Editing a minibinder against the SUI1 domain of yeast Tma22

The target is the SUI1 domain of translation machinery-associated protein 22 from Saccharomyces cerevisiae.

Target sequence: VIIKREARTKRKFIVAISGLEVFDIDMKKLAKTFASRFATGCSVSKNAEKKEEVVIQGDVMDEVETYIHSLL

Starting binder: QNITIRKDDPNDITIILRDPNDPYNPVWIDAEYDPDEGRGYINIFILPDFKISIQEIIRLLQLALQQPGISDDLRRAIRDRIEELRNQ

Here is the predicted structure of the unmutated complex.
Amino acid sequence: VIIKREARTKRKFIVAISGLEVFDIDMKKLAKTFASRFATGCSVSKNAEKKEEVVIQGDVMDEVETYIHSLL
Amino acid sequence: QNITIRKDDPNDITIILRDPNDPYNPVWIDAEYDPDEGRGYINIFILPDFKISIQEIIRLLQLALQQPGISDDLRRAIRDRIEELRNQ
């Protein structure tokens, strides 16, 4: 599982999560959970390697890491 | 219509589509121009299984263009993004 924090600008960040399919995690349900929990935007997309990733708007890296580790 | 528009400064506007029957924000658009890099960033987040057309996304971006007080550079970045969506 790879969790990346990316700056879009000086003040705006996203968090992208990939590698979840190996653990039978439902990424659509996860995206909806994060959108509700963080009150922000969230989507599921494919990266350059054609693997699905969950993308969350916001500087929420630590919160995401904690939640994902609880599922593994 | 359940659209929220937030202007944090002339180079930063957020458009949020809300569903009155659902606490989620099924569409979240961050539109920003970075004057240090000379680039715009238009990030569109759509929750899975939410149905929205490209024309509806363009309508949201056009509402942002109607907002006073956003910079000319951000307006140009938004217009460029609309043109990209039209060419898909």

No affinity has been measured here, and every structure and outcome is a computed prediction.

Trial 1 makes the edit Y24D, which scores below the starting design. The binder's loop residue Tyr24 lies against Lys32 and Ser36 of a target helix. Aspartate still touches both and hydrogen bonds to Ser36, but the binder's Leu47, Pro48 and Asp49 all lose some packing on that helix. The new bond may be too little to pay for this loosening.

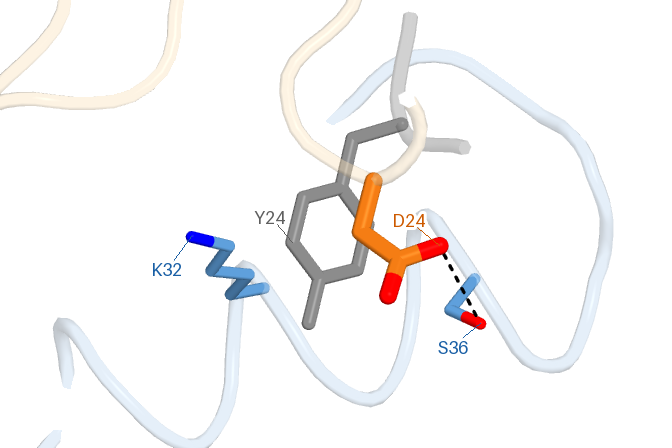
Y24D beside target Lys32 and Ser36, with the old side chain gray, the new one orange and target residues blue. In every panel, a dashed line is a polar contact in that particular model; a bond that most other predictions lack is treated as absent in the text.

Trial 2, E32A+P48W, scores about level with the start, which remains the current lead. On the binder's third strand, Ala32 gives up the glutamate's hydrogen bond and packing with target Thr9 but still touches target Lys12. In a binder loop, Trp48 keeps the proline's contact with target Lys28 and trades target Ala31 and Val44 for Lys32. The effects may be small or may cancel.

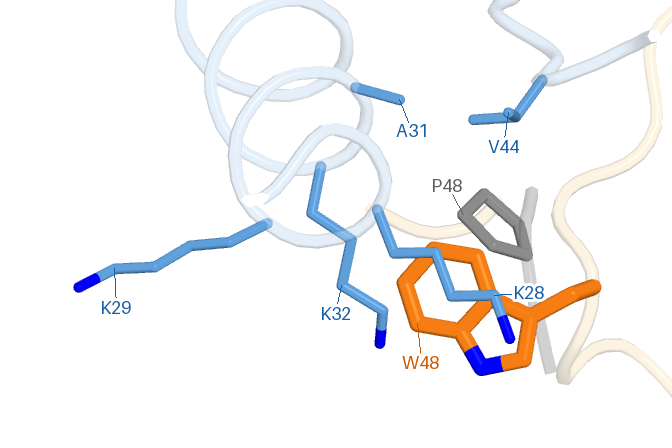
P48W with target Lys28, Lys29, Ala31, Lys32 and Val44.

In trial 3, Y41E+N43Y leaves the score essentially unchanged. Both positions lie on the binder's fourth strand. Glu41 exchanges the tyrosine's packing on target Thr9 for a salt bridge to target Arg8. Where the binder's Asn43 only grazes that arginine, Tyr43 rests on target Arg8, Ile14 and Val55. These additions bring no net benefit, and neither edit is kept.

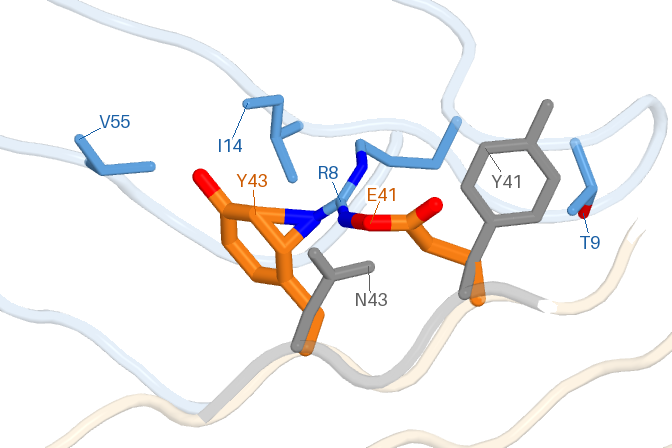
Y41E+N43Y with target Arg8, Thr9, Ile14 and Val55.

Trial 4 combines Y24D+W28F and is inferior by the score. The binder's Asp24 now finds no stable partner. On its third strand, Trp28 covers target Ala39, Thr40, Gly41 and Gln57, whereas the smaller phenylalanine reaches only Thr40 and Gly41. Reduced coverage is a plausible cost, although Y24D is already unfavorable alone.

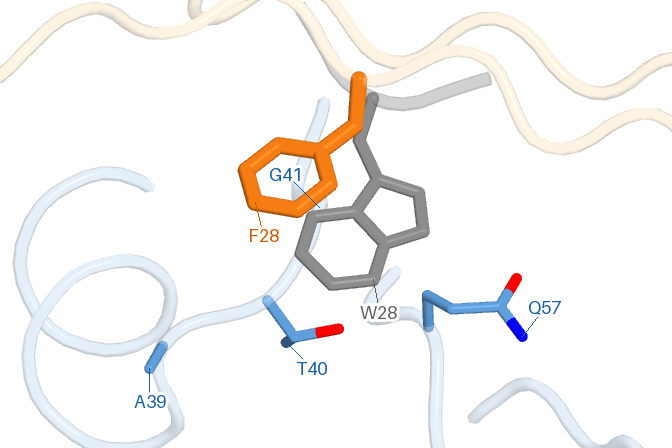
W28F with target Ala39, Thr40, Gly41 and Gln57.

Trial 5, Y24D+E32D, roughly ties with the current lead. The binder's Asp24 hydrogen bonds to target Ser36 but leaves target Lys32. Its Asp32 loses the glutamate's hydrogen bond to target Thr9 and forms a salt bridge with target Lys12. Comparison with trial 1 suggests that E32D offsets the cost of Y24D, but the pair is not adopted.

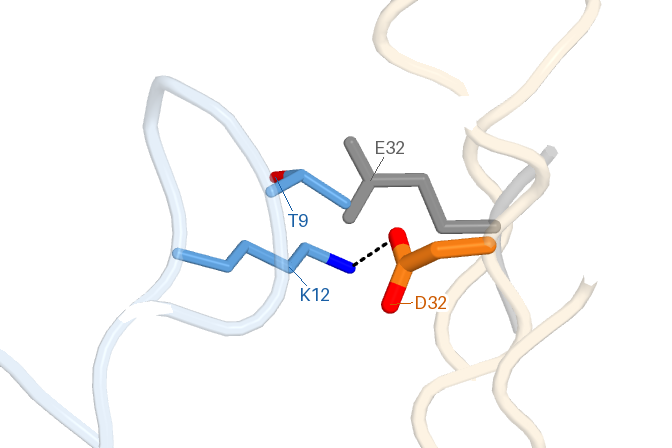
E32D with target Thr9 and Lys12.

With E32Q, trial 6 scores about the same as the current lead. Neutral glutamine preserves the packing on target Thr9 and Lys12, without the hydrogen bond to Thr9. That lysine loses its salt bridge to binder Asp30 and gains one to binder Asp8, so other acidic residues may be compensating.

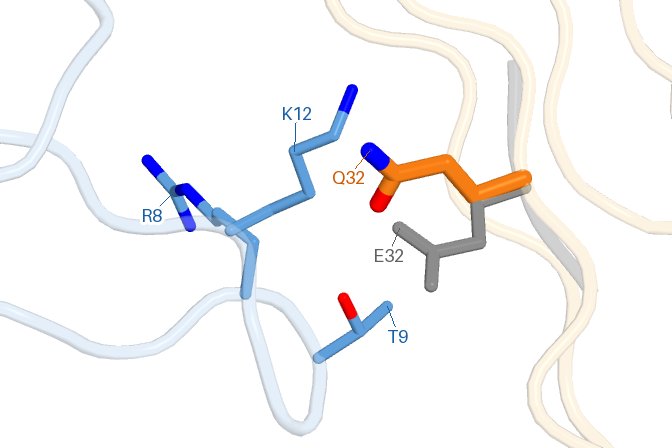
E32Q with target Arg8, Thr9 and Lys12.

Trial 7 introduces N43P and scores far below the current lead. The binder's Asn43 has only marginal contact with target Arg8, yet with proline the complex can no longer be modelled reliably. Proline lacks a backbone amide hydrogen and restricts backbone rotation, so it probably disturbs the fourth strand.

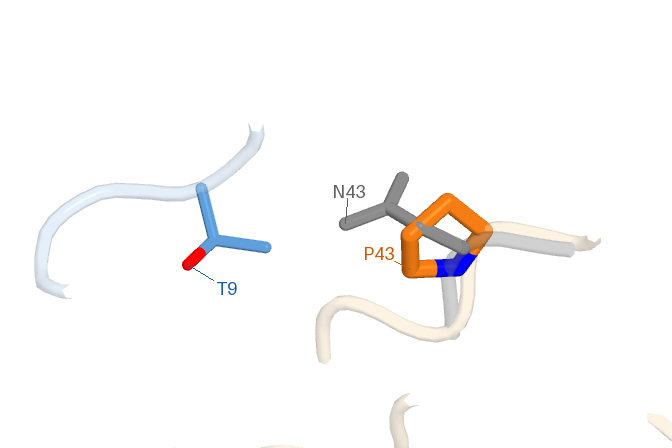
N43P near target Thr9, with the old binder laid onto the new pose.

In trial 8, W28A is far inferior by the score. Alanine removes the broad ring that lies across target Ala39, Thr40, Gly41 and Gln57, and no dependable binding arrangement is predicted. Small residues such as alanine and glycine leave backbone accessible to a flat aromatic group, which may explain why tryptophan seems to anchor the binder here.

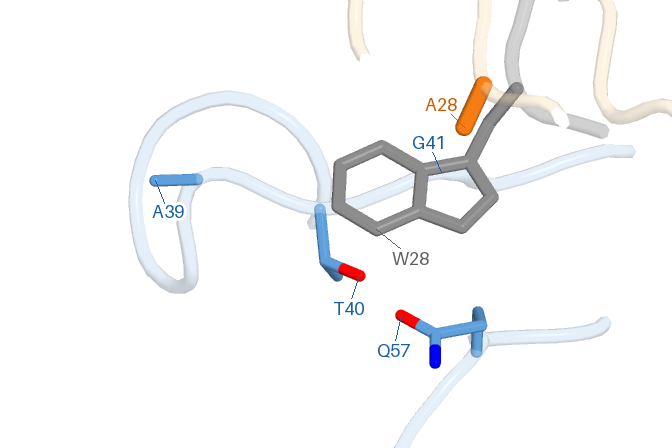
W28A with target Ala39, Thr40, Gly41 and Gln57.

Trial 9 makes E32D alone and scores slightly above the current lead. Aspartate, a methylene shorter than glutamate, stays against target Thr9 but exchanges the hydrogen bond there for a salt bridge to target Lys12. The binder's Phe45 also gains contact with target Val55. The shorter acid may place its charge a little better, and this design becomes the current lead.

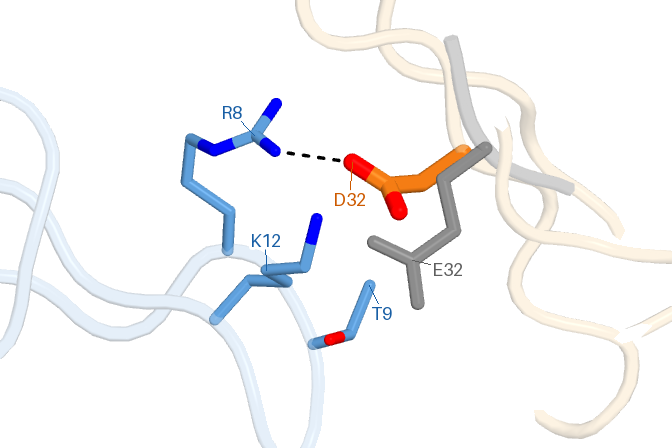
E32D with target Arg8, Thr9 and Lys12.

Trial 10 adds N25D, and the design scores far below the current lead. The binder's loop residue Asn25 only brushes target Ala39 and Thr40, and aspartate makes no lasting contact. Binder Trp28 loses target Gln57, binder Phe45 loses target Val55, and binder Asp32 shifts its salt bridge from target Lys12 to Arg11. A charge beside this uncharged patch may be unwelcome, but the contacts do not explain so large a drop.

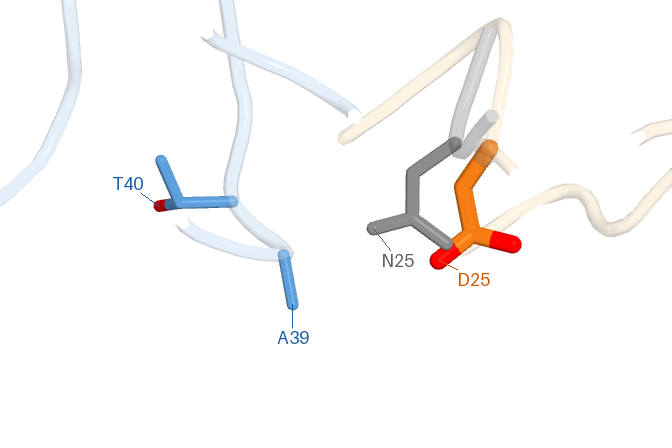
N25D with target Ala39 and Thr40.

Trial 11, Y24D+N43D, is superior by the score. The binder's Asp43 turns a glancing contact with target Arg8 into packing and a salt bridge, while its Asp24 surrenders the tyrosine's packing and scarcely reaches target Ser36. Binder Thr14 and Asp30 gain hydrogen bonds to target Lys12 and Gln57, respectively. Trial 5 tested this same sequence without N43D and found no gain, which points to the acid facing Arg8 as the useful change. Both edits join E32D in the current lead.

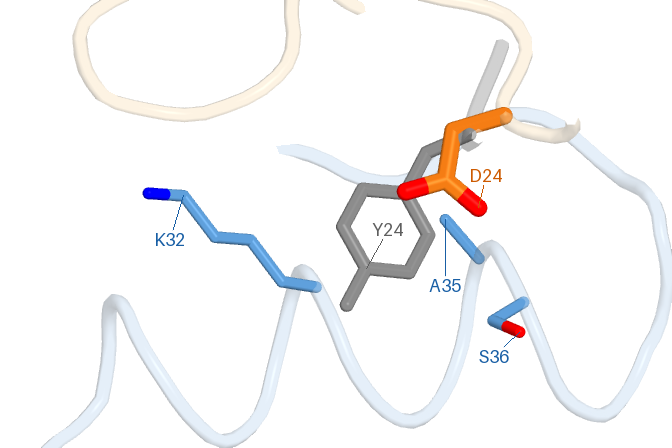
Y24D with target Lys32, Ala35 and Ser36.

In trial 12, N11D+P26R+A31G+R39K scores slightly above the current lead. None of the replaced binder residues has a steady contact with the target. Now the binder's loop residue Asp11 makes a backbone hydrogen bond with target Arg11. On the third strand, binder Arg26 rests on target Ala35 and hydrogen bonds to the backbone of Ala35 and Thr40, a role suited to its long reach and donor groups. Binder Gly31 and Lys39 stay off the interface. The new contacts suggest a benefit from positions 11 and 26, though no edit is isolated, and all four are carried forward.

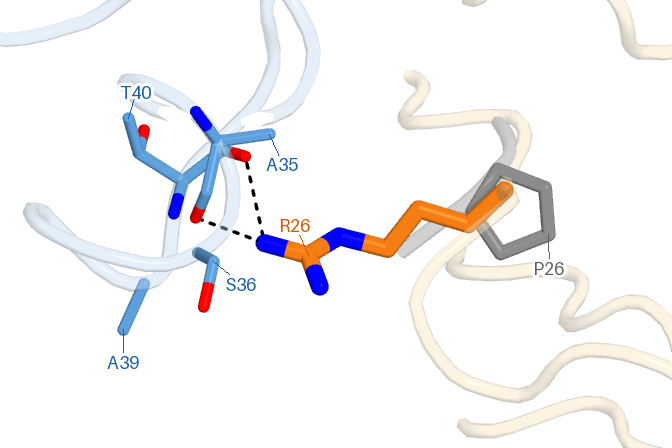
P26R with target Ala35, Ser36, Ala39 and Thr40.

Trial 13 applies R26H+I46L and proves inferior by the score. Histidine only skims the target near Ala35 and Thr40, apparently too short to reproduce the arginine's hydrogen bonds. On the binder's fourth strand, Leu46 is as marginal as isoleucine against target Cys42, Ser43 and Val44. Binder Asp9 and Asp11 also lose their links to target Arg11. R26H is the likelier cause, but the edits are not separated.

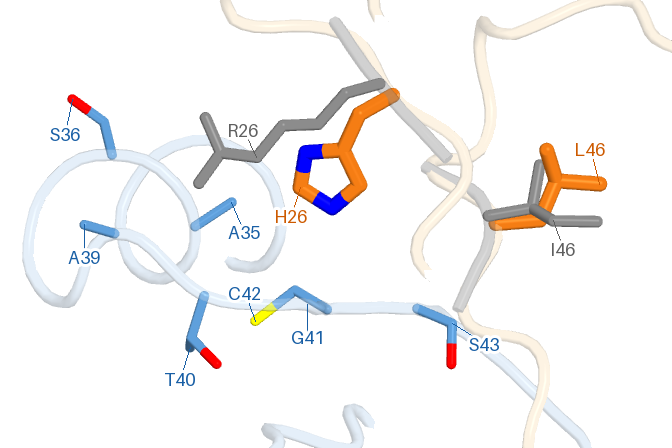
R26H+I46L with target Ala35, Ser36, Ala39, Thr40, Gly41, Cys42 and Ser43.

Trial 14, D11N+D24Y+K39R+D43T, scores below the current lead. The binder's Tyr24 regains its packing on target Lys32 and Ser36, and its Arg39, like the lysine, has no steady partner. However, binder Asn11 lacks the backbone bond to target Arg11, and binder Thr43 offers target Arg8 a hydrogen bond in place of a salt bridge. A cost from losing that charge would agree with trial 11, though the other edits may contribute.

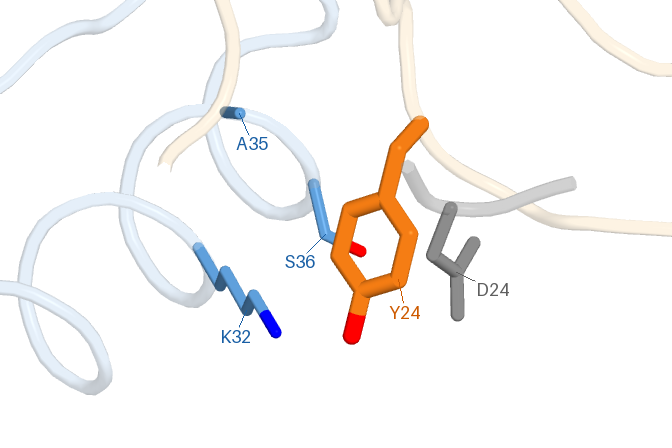
D24Y with target Lys32, Ala35 and Ser36.

With D43P+R81K, trial 15 is far inferior by the score. The binder's Pro43 touches target Arg8 but cannot form the salt bridge, and hydrogen bonds from binder Asp11 to target Arg11 and from binder Arg26 to target Thr40 disappear. Position 81, in the binder's second helix, has no stable target contact with either side chain. Together with trial 7, this suggests that the fourth strand tolerates proline poorly here.

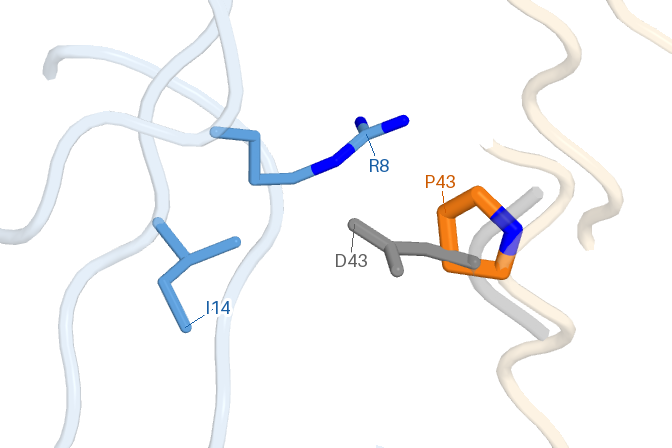
D43P with target Arg8 and Ile14.

Trial 16 makes D11Y+F45V and scores below the current lead. On the fourth strand, binder Phe45 spreads over target Ile14, Gly41, Cys42, Ser43, Val55 and Gln57. Valine retains only Gly41, Cys42 and Gln57, falling short of the hydrophobic Ile14 and Val55. Binder Tyr11 also loses the backbone bond to target Arg11, so either edit could account for the decline.

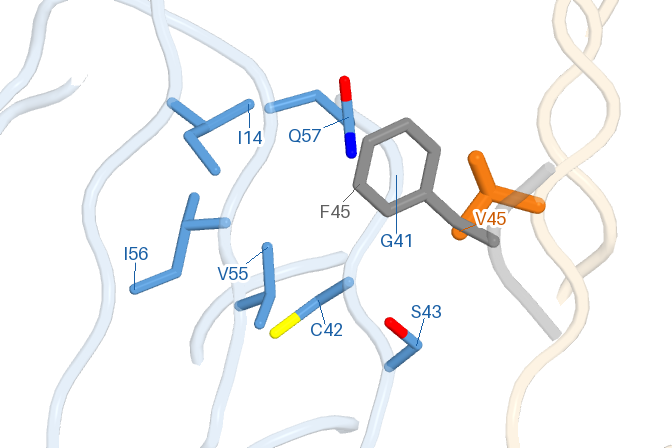
F45V with target Ile14, Gly41, Cys42, Ser43, Val55, Ile56 and Gln57.

The best design overall comes from trial 12 and carries N11D+Y24D+P26R+A31G+E32D+R39K+N43D. It scores far above the start, and its interface is predicted with moderate confidence.

Final binder: QNITIRKDDPDDITIILRDPNDPDNRVWIDGDYDPDEGKGYIDIFILPDFKISIQEIIRLLQLALQQPGISDDLRRAIRDRIEELRNQ

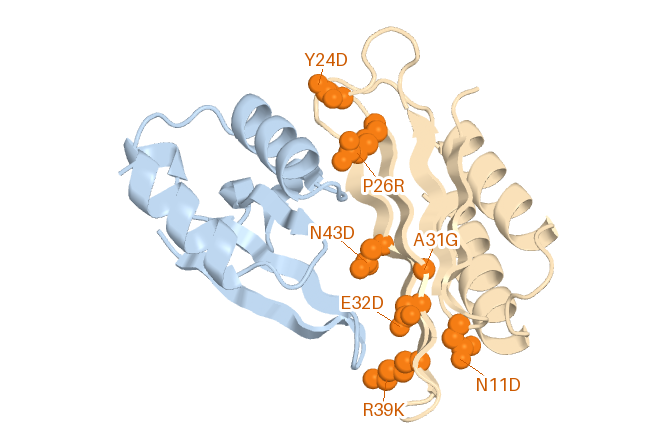
The whole final complex, with the target pale blue, the binder pale orange and side chains that differ from the start as orange spheres.

The predictions favor a binder with large aromatic side chains at the center of its interface. Trp28 covers target Ala39 to Gly41, and Phe45, on less direct evidence, appears to need its ring to reach target Ile14 and Val55. Beside them, binder Leu47 and Pro48 supply nonpolar contact with the target helix, while a long hydrogen bond donor such as Arg26 seems to suit the target backbone at Ala35 and Thr40.

Facing the target's basic stretch from Arg8 to Lys12, the predictions favor acids. The best supported are binder Asp43, paired with target Arg8, and more modestly binder Asp32, which in the final design bonds to target Thr9 and Arg11. Binder Asp9, Asp12, Asp30 and Asp36 add salt bridges along the same stretch. Acids do not help everywhere: aspartate is strongly disfavored at binder position 25, and at position 24 it is unfavorable alone, despite its presence in the final design. The predictions also argue against proline at binder position 43 and against shrinking the central aromatic residues.